A phenylalanine just past a short charged stretch near the start of the chain is the most distinctive feature of this site: an exposed aromatic ring with basic and acidic neighbours on one side and a helix on the other. It belongs to a putative addiction module antidote protein from Bifidobacteriaceae, and proteins of this class typically neutralise a partner toxin.

Target sequence: MVKTREFDIQNYLTDPESIIYFLNAALEANDAHFFTQALGEVAKSEGMTKLAQRSGIPRESLYQILSGKGNPRLDTLMRVLDNLGFSLSLRPLEENEEETSKDHKNKEGIVYKEPAYA

That ring is F7. Before it come K3, T4, R5 and E6. After it, the helical residues I9 and Y12 offer more greasy and aromatic surface, and further helices add S18, Y21, F22, A25, A26 and F34. A binder here has to handle charge at one end and hydrophobic surface at the other.

The binder is an antibody Fv. H: marks its heavy chain and L: its light chain, each numbered sequentially from its first residue; residues without a prefix belong to the target. Every structure and every ranking below comes from computation, not from an experiment, so real binding remains unknown.

Starting design: VH: EVQLVESGAEVKKPGSSVKVSCKASGGPFLLMAISWVRQAPGQGLEWMGGIPTFFGKTNYAQKFQGRVTITADRSTSTVYMELSGLRSEDTAVYYCARVDLLSEIGGSDLWGRGTLVTVSS VL: QSVLTQPPSASGTPGQRVTISCSGSSSNIGDNDVYWYQQLPGTAPKLLIYRDDERPSGVPDRFSGSKSGTSASLAISGLRSEDEADYYCATVDSSTDEGVFGGGTKLTVL

Predicted structure:
């Protein structure tokens, strides 16, 4: 872990499990701007230039979309997620669901898949 | 607006424990880290430890290792600091402070008002 | 006792420029971001400087930070009576993975 400041989110976004928990936590905030900003941190940890090249979205546009100030189109969002190795899924809302394990294979929301380019 | 609300002042006997709470409101709790910093009367600031609330991996100052426990409760958006084996030198104001994990700042940009803990016999 | 060394006091008159030093080591100031906090009497600390020399929103530009090697400095230009406070430098120490503070500097405005 590289320390330049007391808490740096980049030090925690080191594996798919940590990333998916982080993105799902941002979704639970129910605020699209926080989610796009959180997705931007994940994109930085994976490499913004590589994401731009693979997604076909200009790097300048990715920074703007993922700044938390944009309102990306759904197809753009799905394309970014796909190129980061994630997909969206839906679950019914249930108040009494027990907290699931950190095993992400049956989690709802964002589901990990192995990135094709790795 | 994000606010940190700490629990009220406490008077404790030597040898006991204190558990101070820090409730975060108005922002995404799981995207914060909470540090605990204390200040004895007339003294400087002393970092005790911290917790990135979602990831849960605590970090403690060596001076307090074994006496301090920091925990987070997602359901109430509250972080707790428990200090055991209290001595008179633990009399201090205990601050919680927030680091926004999505910000470039990377430091404690929001502070609670502080909780005075007095240890006396 | 403090990992980071600050002078215990500093003073100036209104309108002057005052600097407060903070001395550390390669494992803290040398490798990591330096933060400065202002603590007005009876209040919680407030962040003044992050990343060695950046100001958060709402902090006037008469506060400035700098770093050279293992030392950092806070400068306050156009000194005002409301600047009378305690000032702390802070950073992370990579050898211990701990946050560390300087001992604090009490600034008096004469």
């Amino acid at each position: 872990m590289v320390k330049t400041r007391e808490f740096d989110i980049q030090n925690y976004l080191t594996d798919p499990e940590s990333i998916i928990y982080f993105l799902n936590a941002a979704l639970e905030a129910n605020d699209a701007h926080f989610f796009t900003q959180a997705l931007g941190e994940v994109a930085k940890s994976e490499g913004m230039t590589k994401l731009a090249q693979r997604s076909g979205i200009p790097r300048e546009s990715l920074y703007q979309i993922l700044s938390g100030k944009g309102n990306p189109r759904l197809d753009t969002l799905m394309r970014v997620l796909d190129n980061l190795g994630f997909s969206l899924s839906l679950r019914p809302l249930e108040e009494n669901e027990e907290e699931t394990s950190k095993d992400h294979k049956n989690k709802e929301g964002i589901v990990y898949k192995e990135p094709a380019y790795a | 607006e994000v606010q940190l609300v700490e629990s009220g002042a406490e008077v404790k006997k030597p040898g006991s424990s204190v558990k101070v709470s820090c409730k975060a409101s108005g922002g995404p709790f799981l995207l914060m880290a909470i540090s605990w910093v204390r200040q004895a009367p007339g003294q400087g600031l002393e970092w005790m430890g911290g917790i990135p609330t979602f990831f849960g991996k605590t970090n403690y100052a060596q001076k307090f290792q074994g006496r301090v426990t920091i925990t987070a409760d997602r359901s109430t958006s509250t972080v707790y600091m428990e200090l055991s084996g209290l001595r008179s030198e633990d009399t201090a104001v205990y601050y919680c402070a927030r680091v926004d994990l999505l910000s470039e700042i990377g430091g404690s940009d929001l502070w609670g008002r502080g909780t005075l803990v007095t240890v006396s016999s | 006792q403090s990992v980071l060394t600050q002078p215990p006091s500093a003073s100036g008159t209104p309108g002057q420029r005052v600097t407060i030093s903070c001395s550390g080591s390669s494992s803290n100031i040398g490798d990591n971001d330096v933060y400065w906090y202002q603590q007005l009497p009876g209040t919680a600390p407030k962040l003044l400087i992050y990343r060695d020399d950046e100001r958060p929103s709402g902090v006037p530009d008469r506060f400035s930070g700098s770093k050279s090697g293992t030392s950092a400095s806070l400068a306050i230009s156009g000194l005002r009576s409301e600047d009378e406070a305690d000032y702390y430098c802070a950073t992370v120490d990579s050898s211990t993975d701990e946050g560390v503070f300087g001992g604090g500097t009490k600034l008096t405005v004469l």

The model finds no reliable placement for this starting antibody on the target, so the earliest comparisons come without trustworthy contacts.

The first step makes the mutation H:S103Y, in the long CDR-H3 loop. It ranks worse than the starting design, which stays the best design so far. Neither version has a dependable placement, so the contacts cannot say why. Tyrosine is far bulkier than serine, and the loop may not accommodate it well, but that is only an inference.

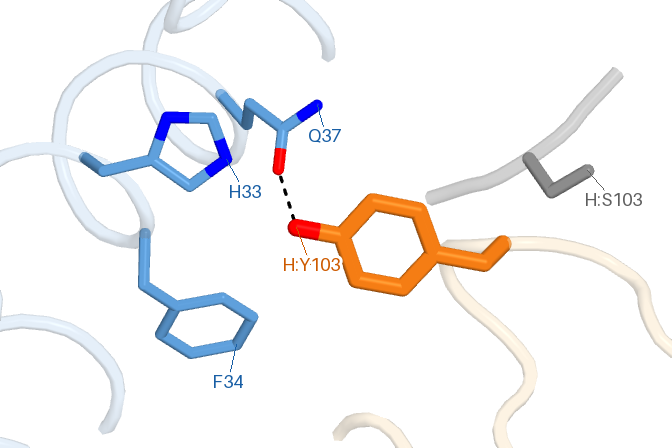
Close-up of H:S103Y, with the old side chain in gray, the new one in orange and target residues H33, F34 and Q37 in blue. Here and below, any dashes link polar atoms that lie close in one sampled model; some don't hold up in repeat predictions, and the text doesn't count them.

Next comes L:D33S in CDR-L1, which swaps an acidic side chain for a small, neutral one. Predicted binding is essentially unchanged, and the mutation is not kept. With no trustworthy placement before or after, this result says little about whether the acid matters once the antibody is properly docked.

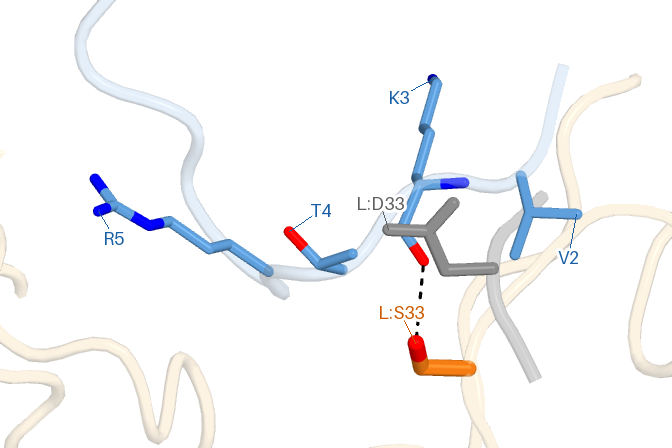
Close-up of L:D33S near target residues V2, K3, T4 and R5.

The following step pairs H:S35P in CDR-H1 with H:L102A in CDR-H3. The pair scores below the best design so far and is dropped. Alanine gives up most of leucine's hydrophobic bulk, which may hurt, but the two mutations arrive together and no reliable contacts exist to separate them.

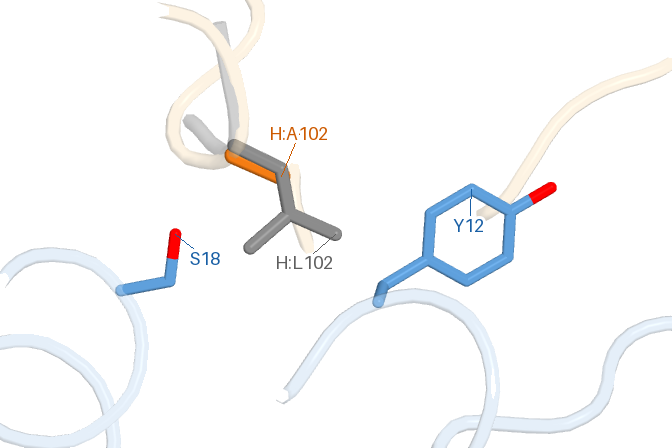
Close-up of H:L102A, with the old binder laid onto the new pose and target residues Y12 and S18 drawn.

Position 35 is tried again, this time as H:S35T together with L:G99W in CDR-L3. This pair outperforms the starting design in silico and becomes the best design so far. It also brings a confident placement: H:T35 rests against F7, and L:W99 lies against E6. Tryptophan gives a bare glycine position a large surface, which plausibly helps, though the pair cannot be split to show which mutation matters more.

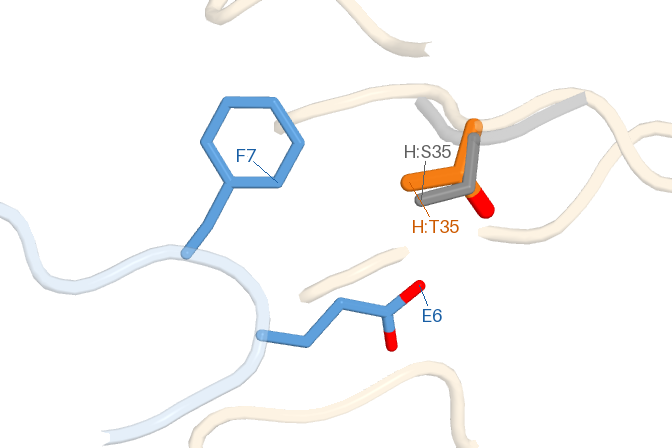
Close-up of H:S35T, with the old binder laid onto the new pose and target residues E6 and F7 drawn.

With a placement in hand, the next step changes two CDR-H2 residues, H:G50R + H:P52G. The result ranks far worse, and both mutations are discarded. In the best design so far, H:G50 makes only slight contact with F7, while H:P52 sits against both F7 and Y12. Afterwards the confident placement is gone. Glycine has no side chain with which to cover those two rings, a likely part of the problem, although the bulky, charged arginine could contribute as well.

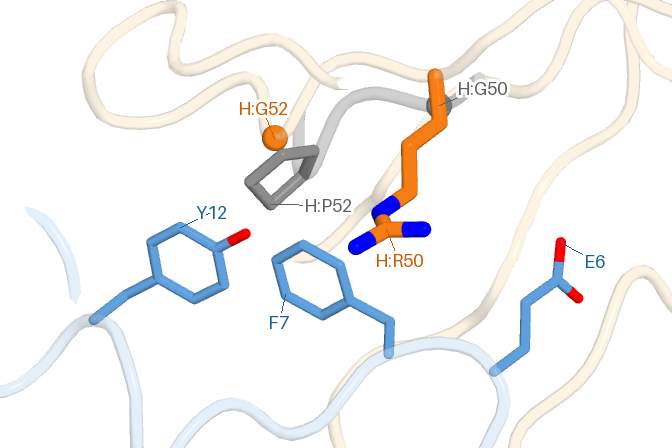
Close-up of H:G50R and H:P52G near target residues E6, F7 and Y12.

H:G56D, also in CDR-H2, is made alone. It is predicted to bind more tightly, and it is carried forward. Neither the glycine nor the aspartate holds a steady contact with the target. What changes lies elsewhere, on the light chain: L:D33 now pairs backbone to backbone with T4, L:Y35 rests against R5, and L:V92 covers K3. The contacts do not show how a mutation at H:56 would bring this about.

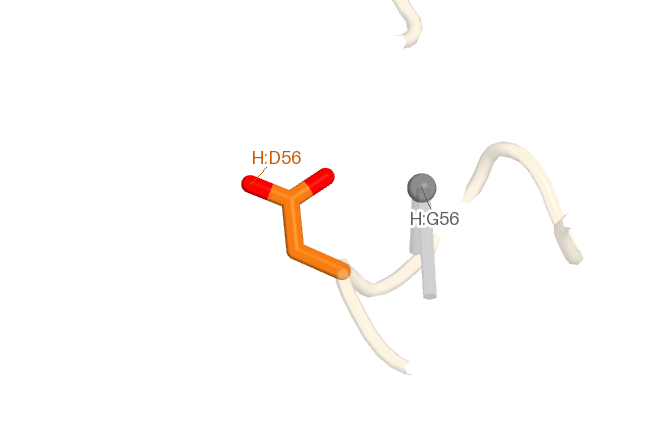
Close-up of H:G56D, where no target residue is close enough to be drawn.

A broader step follows: H:P52Q + H:G107A + H:S108D + L:D33M. Predicted binding is greatly reduced, and the best design so far stands. Before the change, H:P52 covers F7 and Y12, H:S108 hydrogen-bonds to E6, partly through its backbone, and L:D33 forms a salt bridge with R5 as well as its backbone pairing with T4; H:G107 only grazes E6. None of this survives in a confident placement. One plausible contributor is charge, since H:S108D sets an acid near the acidic E6 while L:D33M removes the acid facing R5, but four mutations at once leave the blame unassigned.

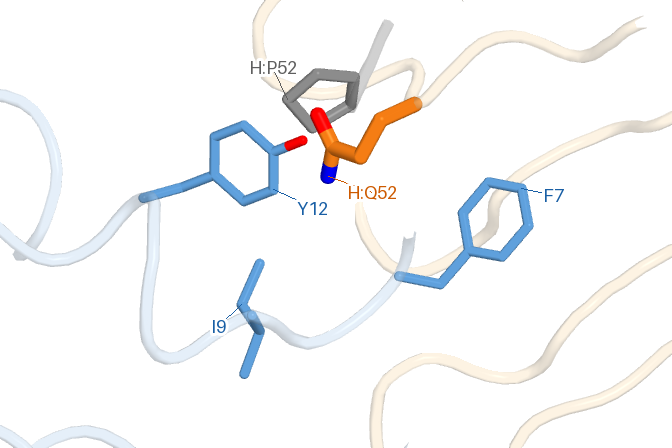
Close-up of H:P52Q near target residues F7, I9 and Y12.

Two conservative mutations in CDR-H2 come next, H:I51L + H:F55Y. The design ranks about level with the best design so far, and neither change is adopted. H:L51 touches F7 as lightly as H:I51 did, and H:Y55 keeps the contacts of H:F55 with E17, S18 and Y21. Similar size and shape at both positions probably explain the lack of movement.

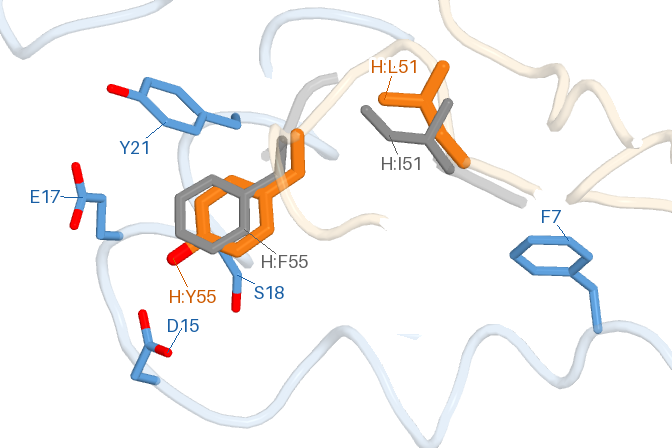
Close-up of H:F55Y and H:I51L near target residues F7, D15, E17, S18 and Y21.

The same position then receives a smaller, non-aromatic side chain, H:F55I. This version scores above the best design so far and replaces it. H:I55 still lies against S18 and Y21 but leaves E17. Around it, H:K57 gains a hydrogen bond to S18 and H:L101 moves onto F7, while H:T35 gives up its own contact there. A compact hydrophobic side chain may suit this patch better than a large ring that also reaches the acidic E17.

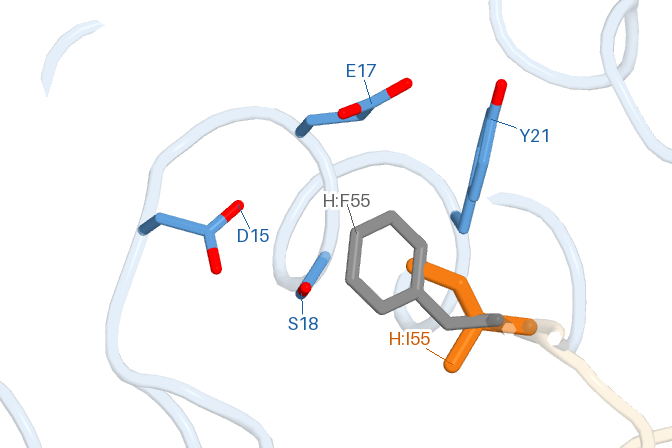
Close-up of H:F55I near target residues D15, E17, S18 and Y21.

In CDR-H3, H:V99I adds a little hydrophobic bulk beside F7. Predicted binding is unchanged, so the valine stays. The isoleucine keeps the contact with F7 and adds one with E6, but H:L101 lets go of I9. Gain and loss may simply offset each other.

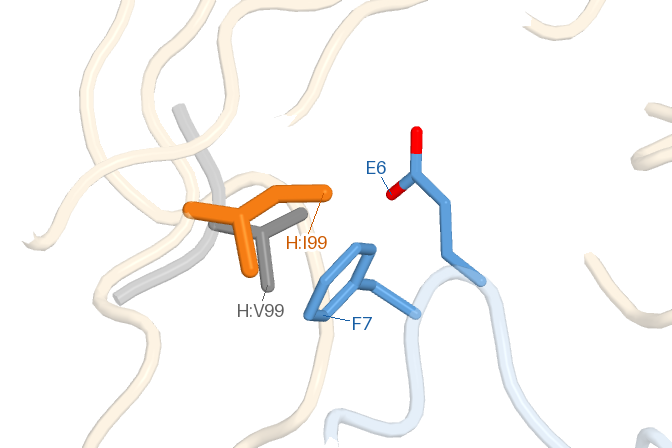
Close-up of H:V99I near target residues E6 and F7.

H:T35S returns CDR-H1 to the serine of the starting design. It ranks about the same as the best design so far, and the threonine is retained. H:T35 now has only a glancing contact with E6, whereas H:S35 hydrogen-bonds to it; in exchange, H:L101 loses both F7 and I9. Here too, a polar gain may be cancelled by lost hydrophobic contact.

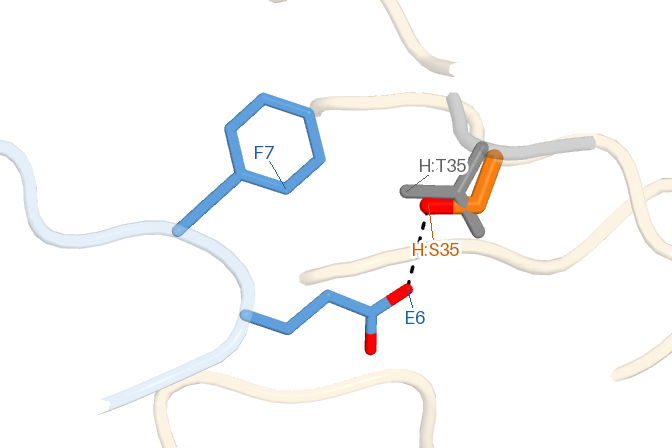
Close-up of H:T35S near target residues E6 and F7.

H:P52I now tests the CDR-H2 proline by itself. It ranks far worse and is rejected. Strikingly, H:I52 still covers F7 and Y12, so lost contact at this position cannot be the explanation. The neighbours shift instead: H:I55 leaves S18 and Y21 for Y12, and H:K57 loses a salt bridge with D15, even as H:P28 gains A29 and L:V92 gains E6. The bulkier, differently shaped isoleucine may disturb how the rest of the loop sits.

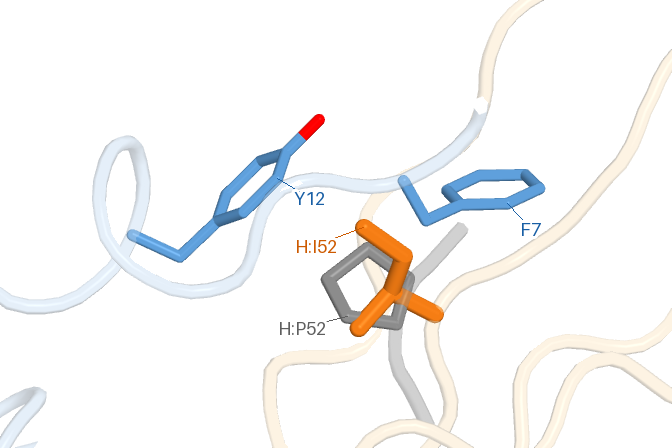
Close-up of H:P52I near target residues F7 and Y12.

Four mutations then come together: H:P52L + H:I55N + H:D56G + L:D33Y. The combination is predicted to bind much more weakly, and none of it is kept. H:L52 holds Y12 but not F7, H:N55 holds Y21 but not S18, and L:Y33 retains only a light touch on T4, without the salt bridge to R5 or the backbone pairing. H:56 has no steady contact either way. Replacing the acid with an uncharged ring leaves R5 without its partner, which may add to the damage, but no single mutation can be held responsible.

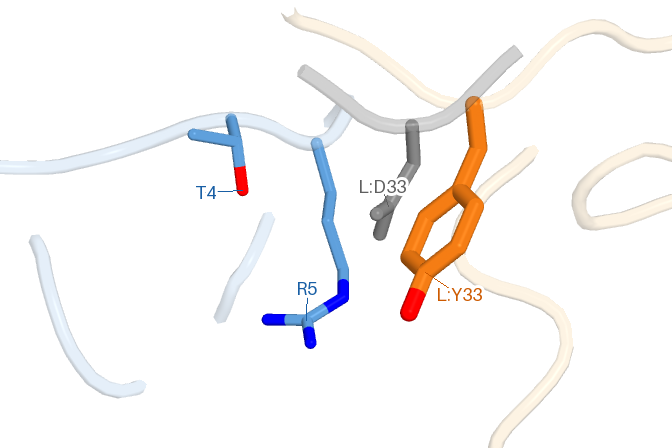
Close-up of L:D33Y near target residues T4 and R5.

Another group of four is H:T53L + H:V99I + L:E54Q + L:S94D. It outperforms the best design so far in silico and takes its place. H:53, L:54 and L:94 have no steady contact with the target before or after. H:I99 again reaches both E6 and F7, and H:L101 again leaves I9. New here are H:F54 against Y12, a hydrogen bond from H:N59 to Y12, and L:R51 against R5. Since H:V99I alone made no difference on this same background, the gain probably depends on the other mutations or on the combination; the contacts do not say which.

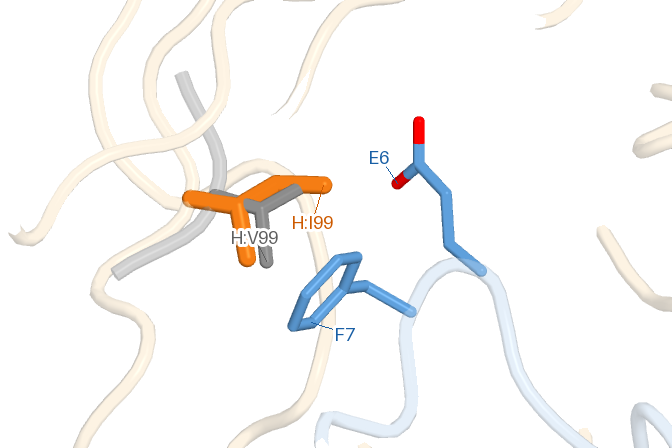
Close-up of H:V99I near target residues E6 and F7.

This is the best design overall, and it ranks far better than the starting antibody, with a confident predicted interface.

Final design: VH: EVQLVESGAEVKKPGSSVKVSCKASGGPFLLMAITWVRQAPGQGLEWMGGIPLFIDKTNYAQKFQGRVTITADRSTSTVYMELSGLRSEDTAVYYCARIDLLSEIGGSDLWGRGTLVTVSS VL: QSVLTQPPSASGTPGQRVTISCSGSSSNIGDNDVYWYQQLPGTAPKLLIYRDDQRPSGVPDRFSGSKSGTSASLAISGLRSEDEADYYCATVDDSTDEWVFGGGTKLTVL

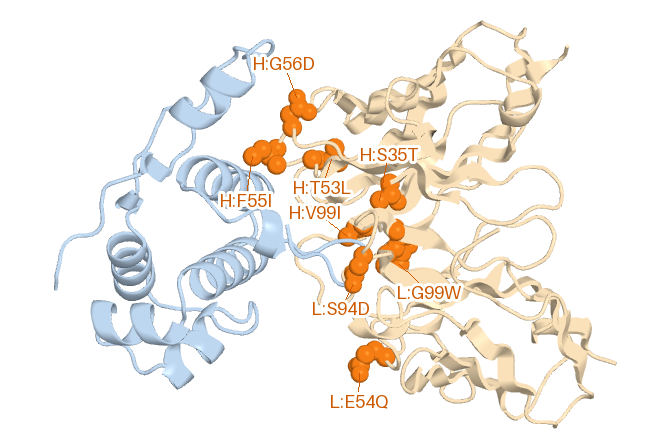
The whole final complex, with the target in pale blue, the binder in pale orange and the side chains that differ from the start shown as orange spheres.

For this target, the predictions favor a heavy chain that covers the hydrophobic surface and a light chain that handles the charged end. Proline at H:52, against F7 and Y12, is the clearest preference: isoleucine alone is heavily penalised, and glycine, glutamine and leucine appear only in combinations that also fare far worse. At H:55, a compact hydrophobic side chain against S18 and Y21 is favored over phenylalanine; tyrosine, tried with H:I51L, brings no gain, and asparagine appears only in a failed group. Aspartate at H:56 ranks better than glycine, for reasons the contacts leave open.

In CDR-H3, H:I99 and H:L101 meet F7, while H:L102 reaches F22 and F34; these places call for hydrophobic side chains, though valine does as well as isoleucine at H:99 when tested alone. Nearby, H:S108 hydrogen-bonds to E6, so adding an acid there looks unwise, if unproven in isolation. At H:35, threonine and serine are interchangeable once the antibody is docked.

On the light chain, an acid at L:33 suits R5. Methionine and tyrosine appear there only in groups that rank far worse, and the neutral result for serine predates any reliable placement. Tryptophan at L:99 lies against R5 and E6 and is worth keeping, though its benefit was never separated from that of H:S35T. What to avoid, on these predictions, is disturbing H:P52, trading away the acid opposite R5, or placing new negative charge beside E6.